# Side-chain requirements of a minibinder against a SLAP domain-containing protein

## The starting design

The starting design was a helical minibinder of 63 residues, modelled with its first helix lying against a SLAP domain-containing protein from Bacillaceae. All structures and binding effects described here were computed, and none was measured.

Target sequence, possibly one domain of the protein: MQKLQFESAWDKTISENDRERIQQVFLETSSSQNKDIEFTPLWEAMNHKGELLITVLVQNFSEQKISFHNEKLQYWEDENIVAEHSFTLPALMIEPSTSMPWTFIFPTDSFYSHPLLRNGKITFAEINS

Starting binder sequence: QPSYYYRNISADLIYFTQELAATEGEEKEEILKELREFLKSVGVKNADKLDPEEALEVLKKKA

Predicted complex (target, then binder):
Amino acid sequence: MQKLQFESAWDKTISENDRERIQQVFLETSSSQNKDIEFTPLWEAMNHKGELLITVLVQNFSEQKISFHNEKLQYWEDENIVAEHSFTLPALMIEPSTSMPWTFIFPTDSFYSHPLLRNGKITFAEINS
Amino acid sequence: QPSYYYRNISADLIYFTQELAATEGEEKEEILKELREFLKSVGVKNADKLDPEEALEVLKKKA
């Protein structure tokens, strides 16, 4: 049975409204079949420095713990690649059958095009099967 | 109207929460400085006196 978990700093600081939204998205999407890892979109924003903040529910449907070490991720809007960046995130460790929200921050020098903040999704850069 | 970016304090709260937790030393001090400057921009007068936990709590109340 899939579990929803918050990283400890997130758990201490997230607003009640955002927690409820994430819980609702989890309930709607946590029954996925035949997927190892899924990035379910939550929201898109840019911070005060112009960096791209892409918040997703990282859903580990596999039987293995996942972590991010030099992991290249891409942010797409529809069919357009907008940004690409390699992430090393020791605070993001996801147990088997566990979903965790996380914000991936793409620095301004990682942009291929101007973000429109619509229909965004995150993928692994080297998903080749 | 400005996009979600300018009106979504929740995104900034999450950004600073993740960055302060992930950094140490000089990098953490730079992120704290950014947070304090952000708080001043949204009307917090005494932001320079706040440690990281205090600053995040002030920002959380605005979210």
């Amino acid at each position: 049975m899939q579990k929803l978990q918050f990283e400890s700093a997130w758990d201490k600081t997230i607003s009640e409204n955002d927690r409820e939204r994430i819980q609702q998205v989890f309930l709607e999407t946590s029954s996925s079949q035949n997927k190892d890892i899924e990035f379910t979109p939550l929201w898109e924003a840019m911070n005060h420095k112009g960096e791209l903040l892409i918040t997703v529910l990282v859903q580990n449907f596999s039987e293995q713990k996942i972590s991010f070490h030099n992991e290249k991720l891409q942010y797409w809007e529809d069919e357009n690649i907008v940004a690409e960046h390699s992430f090393t995130l020791p605070a993001l460790m996801i147990e088997p059958s566990t979903s965790m929200p996380w914000t991936f921050i793409f620095p301004t020098d990682s942009f291929y095009s101007h973000p429109l903040l619509r229909n965004g999704k995150i993928t692994f850069a080297e998903i080749n099967s | 109207q400005p996009s979600y970016y300018y009106r979504n304090i929740s995104a900034d709260l999450i950004y600073f929460t993740q960055e302060l937790a992930a950094t140490e030393g000089e990098e953490k001090e730079e992120i704290l400085k950014e947070l304090r400057e952000f708080l001043k921009s949204v009307g917090v007068k005494n932001a320079d006196k706040l440690d990281p936990e205090e600053a995040l709590e002030v920002l959380k109340k605005k979210a």

Along helix 1, binder Ser10, Leu13 and Thr17 met a largely helical stretch of the target between Ala9 and Asp18. Binder Ile14 and Gln18 reached both target Trp10 and the neighbouring strands, against which binder Tyr4, Tyr15 and Glu19 also rested. The target loop bearing His48 and Lys49 engaged binder Tyr15, Phe16 and, from helix 2, Glu34. From helix 3, binder Lys60 reached target Lys12 and Thr13.

## Helix 1 and its flanking contacts

With L13R+Y15F, predicted affinity decreased relative to the starting design. Binder Leu13 had rested on target Thr13, while binder Tyr15 hydrogen-bonded to target Lys49 and lay against Leu53 and Ile105. The variant could not be placed reliably, so either the missing hydroxyl or the new charge at a nonpolar contact may have been responsible.

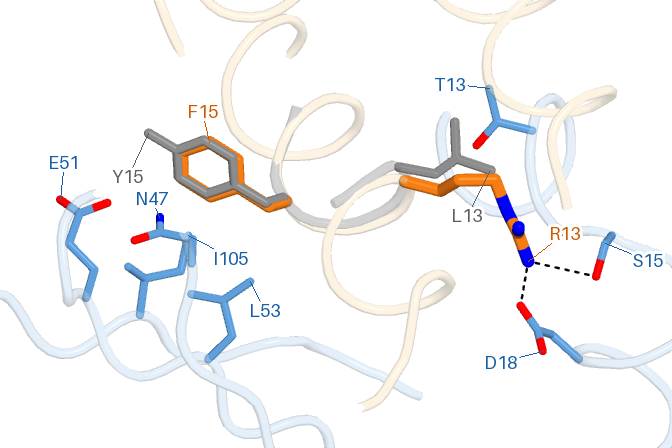
Y15F and L13R near target Thr13, Leu53 and Ile105, with old side chains in gray, new ones in orange and target residues in blue. Dashes in these pictures mark polar contacts in a single prediction; some don't hold up in repeat predictions, and the text doesn't count them.

N8M left computed binding essentially unchanged and was not retained. Binder Asn8 had grazed target Trp43, and methionine only brushed target Met46, suggesting a peripheral position.

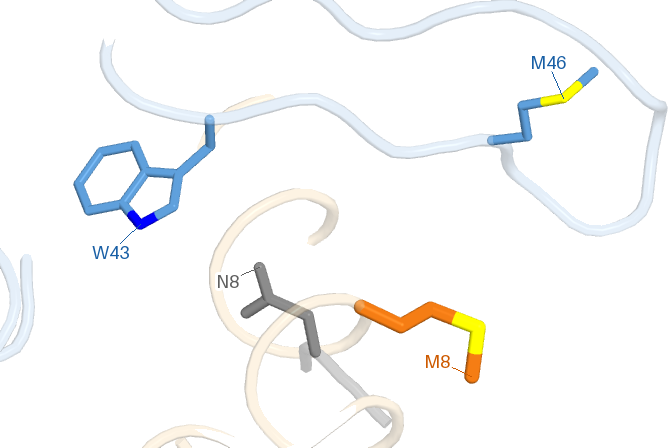
N8M beside target Trp43 and Met46.

Y5F+N8D+E34V lowered predicted affinity, and no dependable binding arrangement emerged. Binder Tyr5 and Asn8 had made little or no contact, whereas Glu34 had formed a salt bridge with target Lys49. Losing that charge pair is a plausible cause, although it was not tested alone.

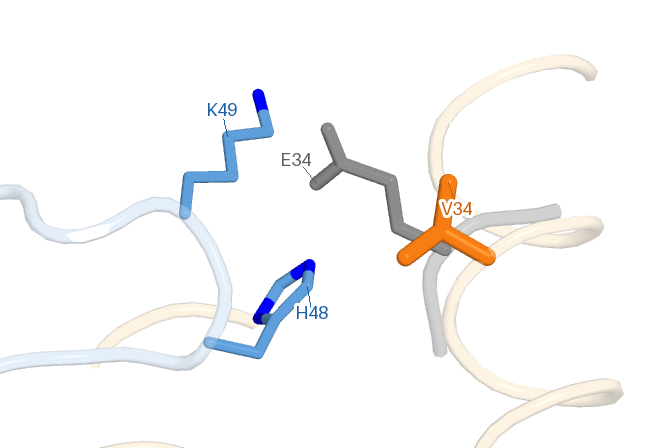
E34V beside target His48 and Lys49.

For Y15L alone, computed binding went down, and the binder's placement became uncertain. Leucine is hydrophobic but lacks both the hydroxyl that had reached target Lys49 and the broad ring that had covered target Leu53 and Ile105. Hydrophobicity alone was apparently insufficient here.

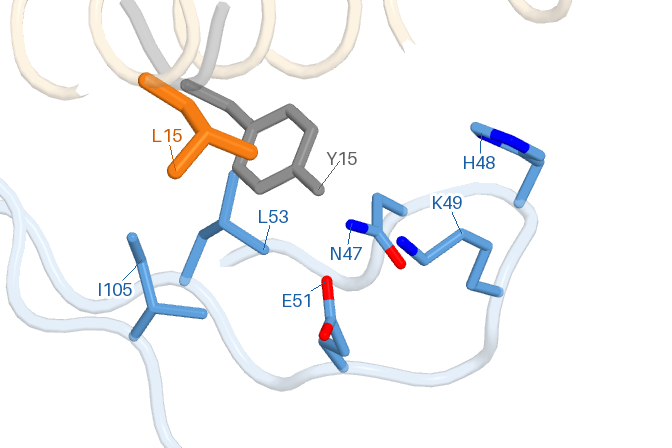
Y15L among target Asn47, Lys49, Leu53 and Ile105.

The D12T+Q18W variant had lower predicted affinity and no well-defined orientation. Binder Asp12 had only skimmed target Asn47 and His48, but binder Gln18 had hydrogen-bonded to target Trp10 and the backbone of Thr103. A bulky indole probably could not replace an amide that both donates and accepts hydrogen bonds.

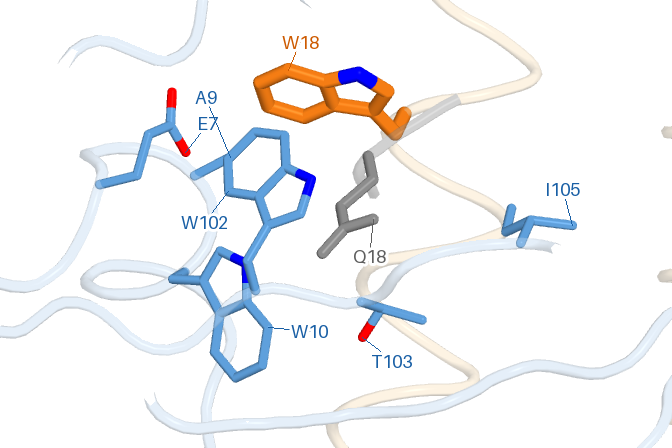
Q18W near target Trp10, Trp102 and Thr103.

When I14F+E19H+E34K was introduced, predicted affinity decreased. Binder Ile14 had sat against target Trp10, Trp43 and Thr103, and binder Glu19 against target Ile105. Reversing the charge at position 34 may have repelled target Lys49, but the modelled complex was too uncertain to show this.

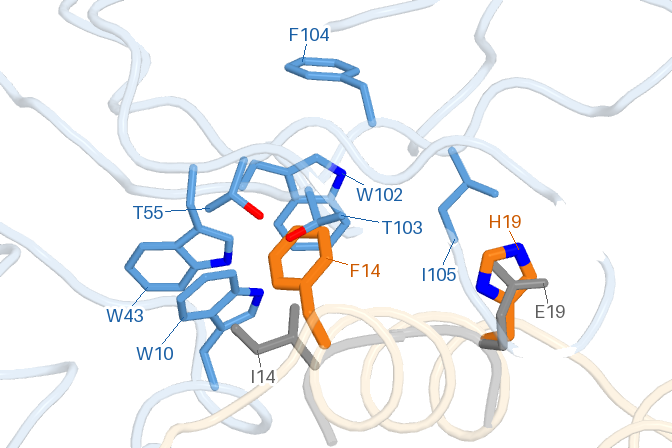
I14F and E19H, with the variant laid onto the earlier design's pose, near target Trp10, Trp43, Thr103 and Ile105.

I14K+Y15M+E34Q brought computed binding down and left the interface unresolved. It put a charge where binder Ile14 had met the target's tryptophans, and removed both the tyrosine hydroxyl and the carboxylate that had engaged target Lys49. Any of these changes could have contributed.

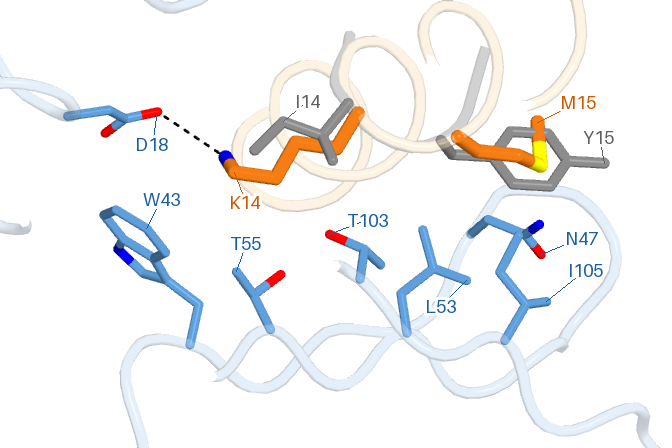
Y15M and I14K near target Trp43, Leu53, Thr103 and Ile105.

With F38A+K60I, predicted affinity was lower, and the starting design remained the current lead. Binder Phe38 had lightly touched target His48, while binder Lys60 had hydrogen-bonded to the backbone of target Lys12, which an isoleucine side chain cannot do. Without a reliable model, that loss could not be distinguished from a possible loosening of helix 2.

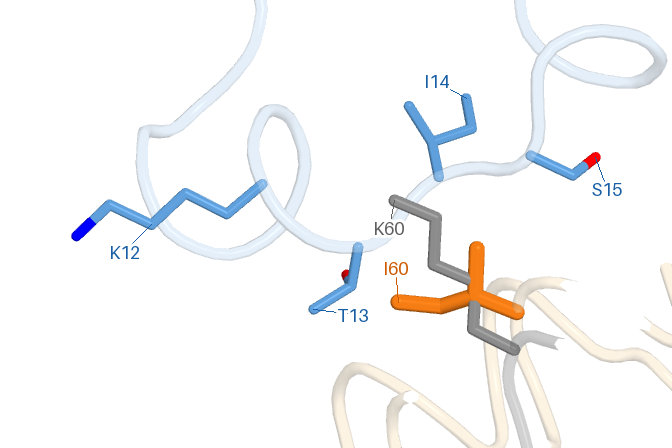
K60I beside target Lys12, Thr13, Ile14 and Ser15.

## The face against the target's strands

Y4F+D12A+I31Y increased predicted affinity, and all three mutations entered the current lead. Binder Tyr4 had rested on target Ala45, whereas Phe4 lay against target Met46 and Asn47. Neither binder Ala12 nor Tyr31 made steady target contact. Binder Tyr15 switched its hydrogen bond from target Lys49 to Asn47, and binder Glu34 stopped packing against that lysine but kept the salt bridge. The less polar helix may have settled better against this edge of the target, though no single mutation could be credited.

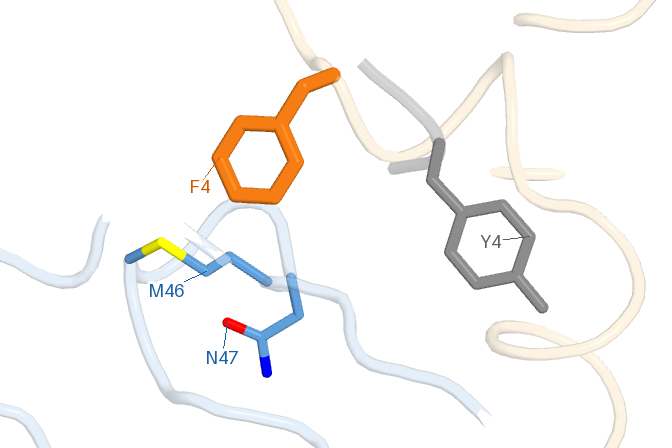
Y4F beside target Met46 and Asn47, with the old binder laid onto the new pose.

On this background, N8M+A11Q+E34S sent computed binding down. Binder Ala11 had only grazed the strands, but Gln11 pressed against target Trp43 and Ala45 and hydrogen-bonded to Thr55 and the Leu53 backbone. Binder Met8 made no steady contact, and Ser34 replaced the salt bridge to target Lys49 with a hydrogen bond. The binder shifted, and its Arg7 gained a salt bridge to target Asp18, while its Ser10, Ile14 and Tyr15 lost interactions with target Asp18, Trp43 and Asn47, respectively. The new contacts apparently did not compensate for those displaced.

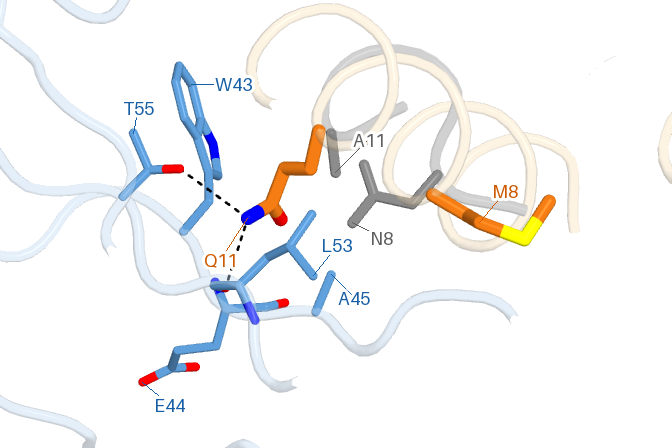
A11Q and N8M near target Trp43, Ala45, Leu53 and Thr55.

## Contacts around the target's helical stretch

K60R alone raised predicted affinity greatly and was carried forward. Binder Lys60 had touched target Thr13 and hydrogen-bonded to the Lys12 backbone. Arginine gave up that bond but lay along target Thr13, Ile14 and Ser15, while the binder's own Ile14 lost contact with target Trp43. The longer side chain and flat guanidinium group probably covered this stretch better while preserving the positive charge.

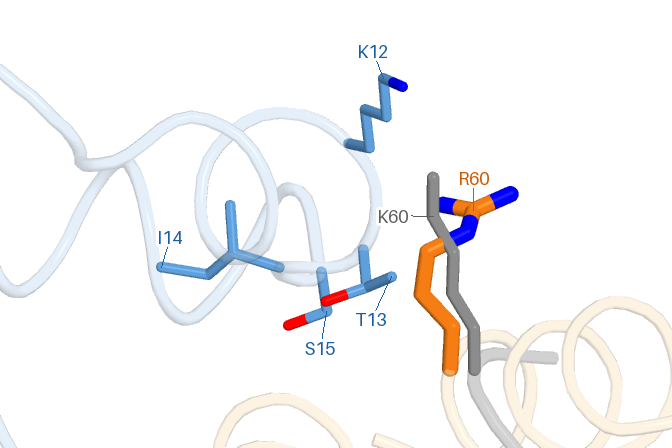
K60R alongside target Lys12, Thr13, Ile14 and Ser15.

After S10T, computed binding went down sharply from the current lead. Like serine, binder Thr10 hydrogen-bonded to target Asp18 and touched Trp43, and it added packing against that aspartate. Binder Ile14 and Gln18 even regained packing with target Trp43 and Trp10, respectively. The contacts did not explain the loss, although the branched side chain may have strained the helix or crowded the site.

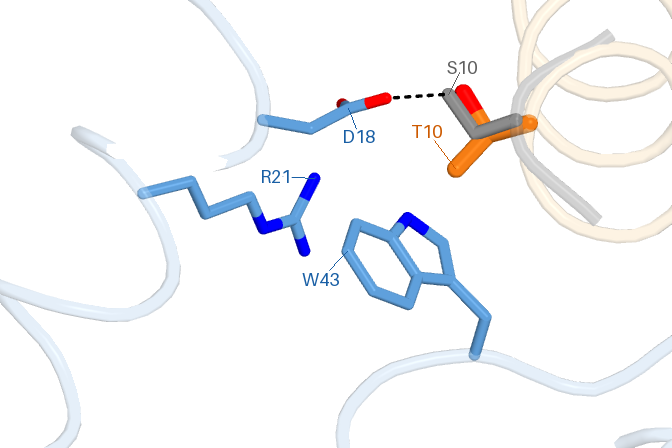
S10T near target Asp18, Arg21 and Trp43.

The Q18V variant had far lower predicted affinity and could not be positioned with confidence. Valine is short and nonpolar, unable to reproduce the hydrogen bonds from binder Gln18 to target Trp10 and the Thr103 backbone. Together with the earlier tryptophan variant, this suggested that the site depended on glutamine's reach and polar tip.

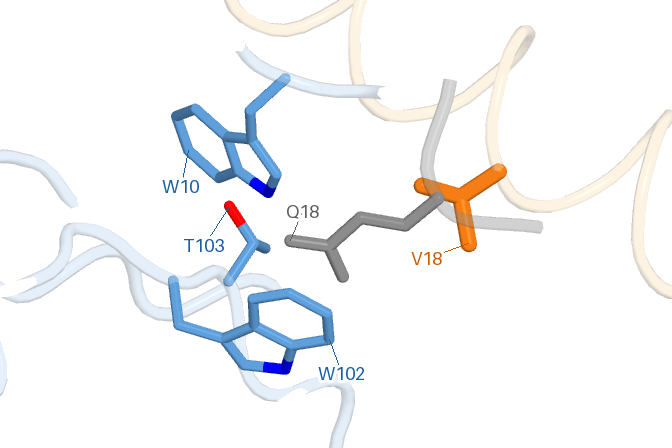
Q18V among target Trp10, Trp102 and Thr103.

R60E caused a large decrease in predicted affinity, leaving no trustworthy model of the complex. Glutamate is shorter than the arginine that had spanned target Thr13 to Ser15, and its negative charge may have been unfavourable near the target's acidic Glu16 and Asp18.

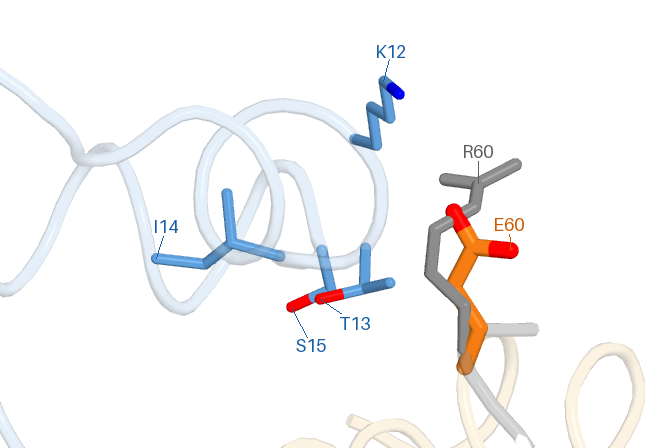
R60E beside target Lys12, Thr13, Ile14 and Ser15.

With Y5F+I14Y, computed binding went up, and both mutations joined the current lead. Binder Ile14 had retained contact only with target Trp10. Tyrosine reached target Trp10, Ile14, Asp18 and Trp43, and hydrogen-bonded to Asp18 and the Ser15 backbone. Binder position 5 meanwhile lost its contact with target Asn47. A ring with a polar tip plausibly suited this mixed aromatic and polar site, but I14Y was never tested alone.

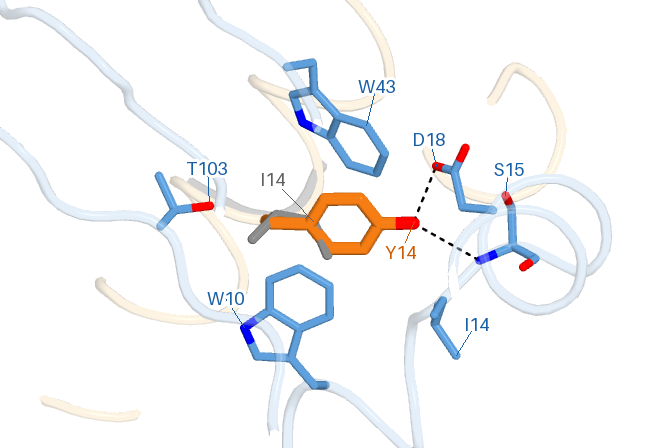
I14Y among target Trp10, Ile14, Ser15, Asp18 and Trp43.

## Positions along helices 1 and 3

Y6T+E19W+A63S made predicted affinity much lower. The binder adopted a different orientation, in which its Thr6 met target Trp43, whereas its Tyr6 had made no steady contact. Binder Trp19 lost the glutamate's contact with target Ile105, and binder Ser63 lost the alanine's light contacts with target Ser15, Asn17 and Asp18. Which mutation drove the rearrangement was unclear.

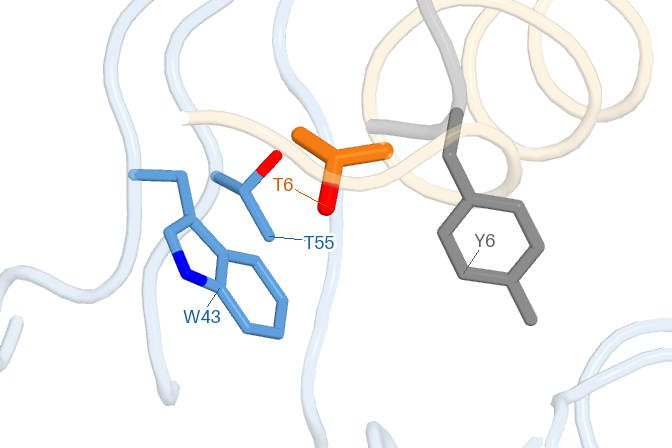
Y6T near target Trp43 and Thr55, with the old binder laid onto the new pose.

For A11L+A21G+R60V, computed binding went down steeply, and no reliable placement was found. Leucine may have crowded target Trp43, Ala45 and Leu53, which binder Ala11 had just reached. Glycine could have weakened helix 1 where binder Ala21 had skimmed target Ala9, and valine lacked the length and charge of binder Arg60. These effects could not be separated.

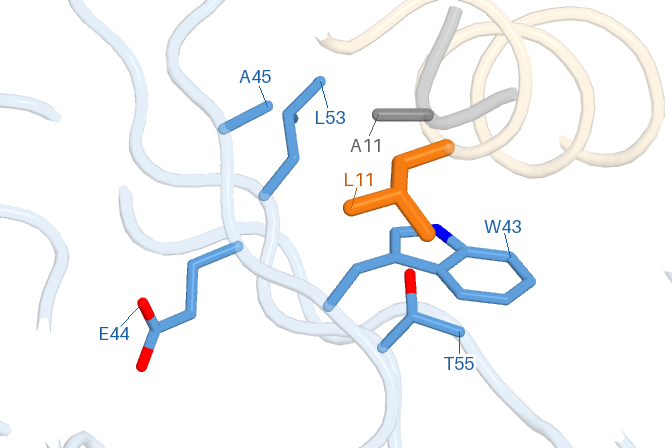
A11L near target Trp43, Ala45 and Leu53, with the variant laid onto the earlier design's pose.

## The interface as a whole

The best design carried Y4F+Y5F+D12A+I14Y+I31Y+K60R. Its predicted affinity was far higher than that of the starting design, and its interface was modelled with confidence.

Final binder sequence: QPSFFYRNISAALYYFTQELAATEGEEKEEYLKELREFLKSVGVKNADKLDPEEALEVLRKKA

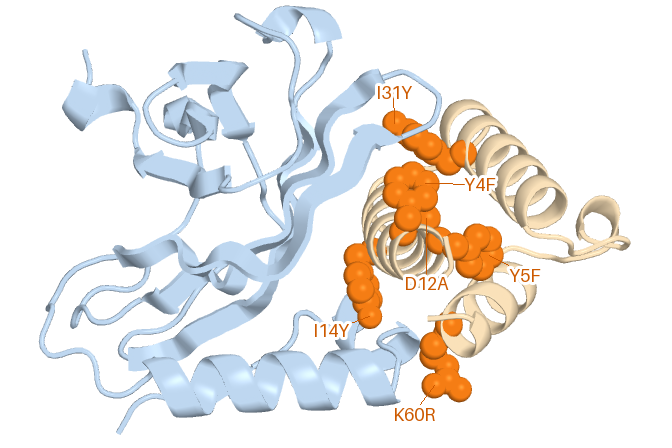
The whole final complex, with the target in pale blue, the binder in pale orange and side chains that differ from the start as orange spheres.

The predictions favoured an interface carried by helix 1 and supported from helix 3. Single mutations gave the clearest preferences on the binder: serine at 10 beside target Asp18, tyrosine at 15 over target Leu53 and Ile105, glutamine at 18 bonding to target Trp10 and Thr103, and arginine at 60 along target Thr13 to Ser15. Combined mutations pointed more tentatively to tyrosine at binder position 14, a small residue at 11, and glutamate at 34 opposite target Lys49. Binder Leu13, Thr17 and Leu56 surrounded target Thr13, and binder Glu19 rested on target Ile105.

The predictions argued against threonine at binder position 10, leucine at 15, valine at 18 and a negative charge at 60, and less certainly against bulk at 11, 18 or 19. They favoured side chains that extended coverage of the target while leaving the hydrogen bonds of binder Ser10 and Gln18 in place.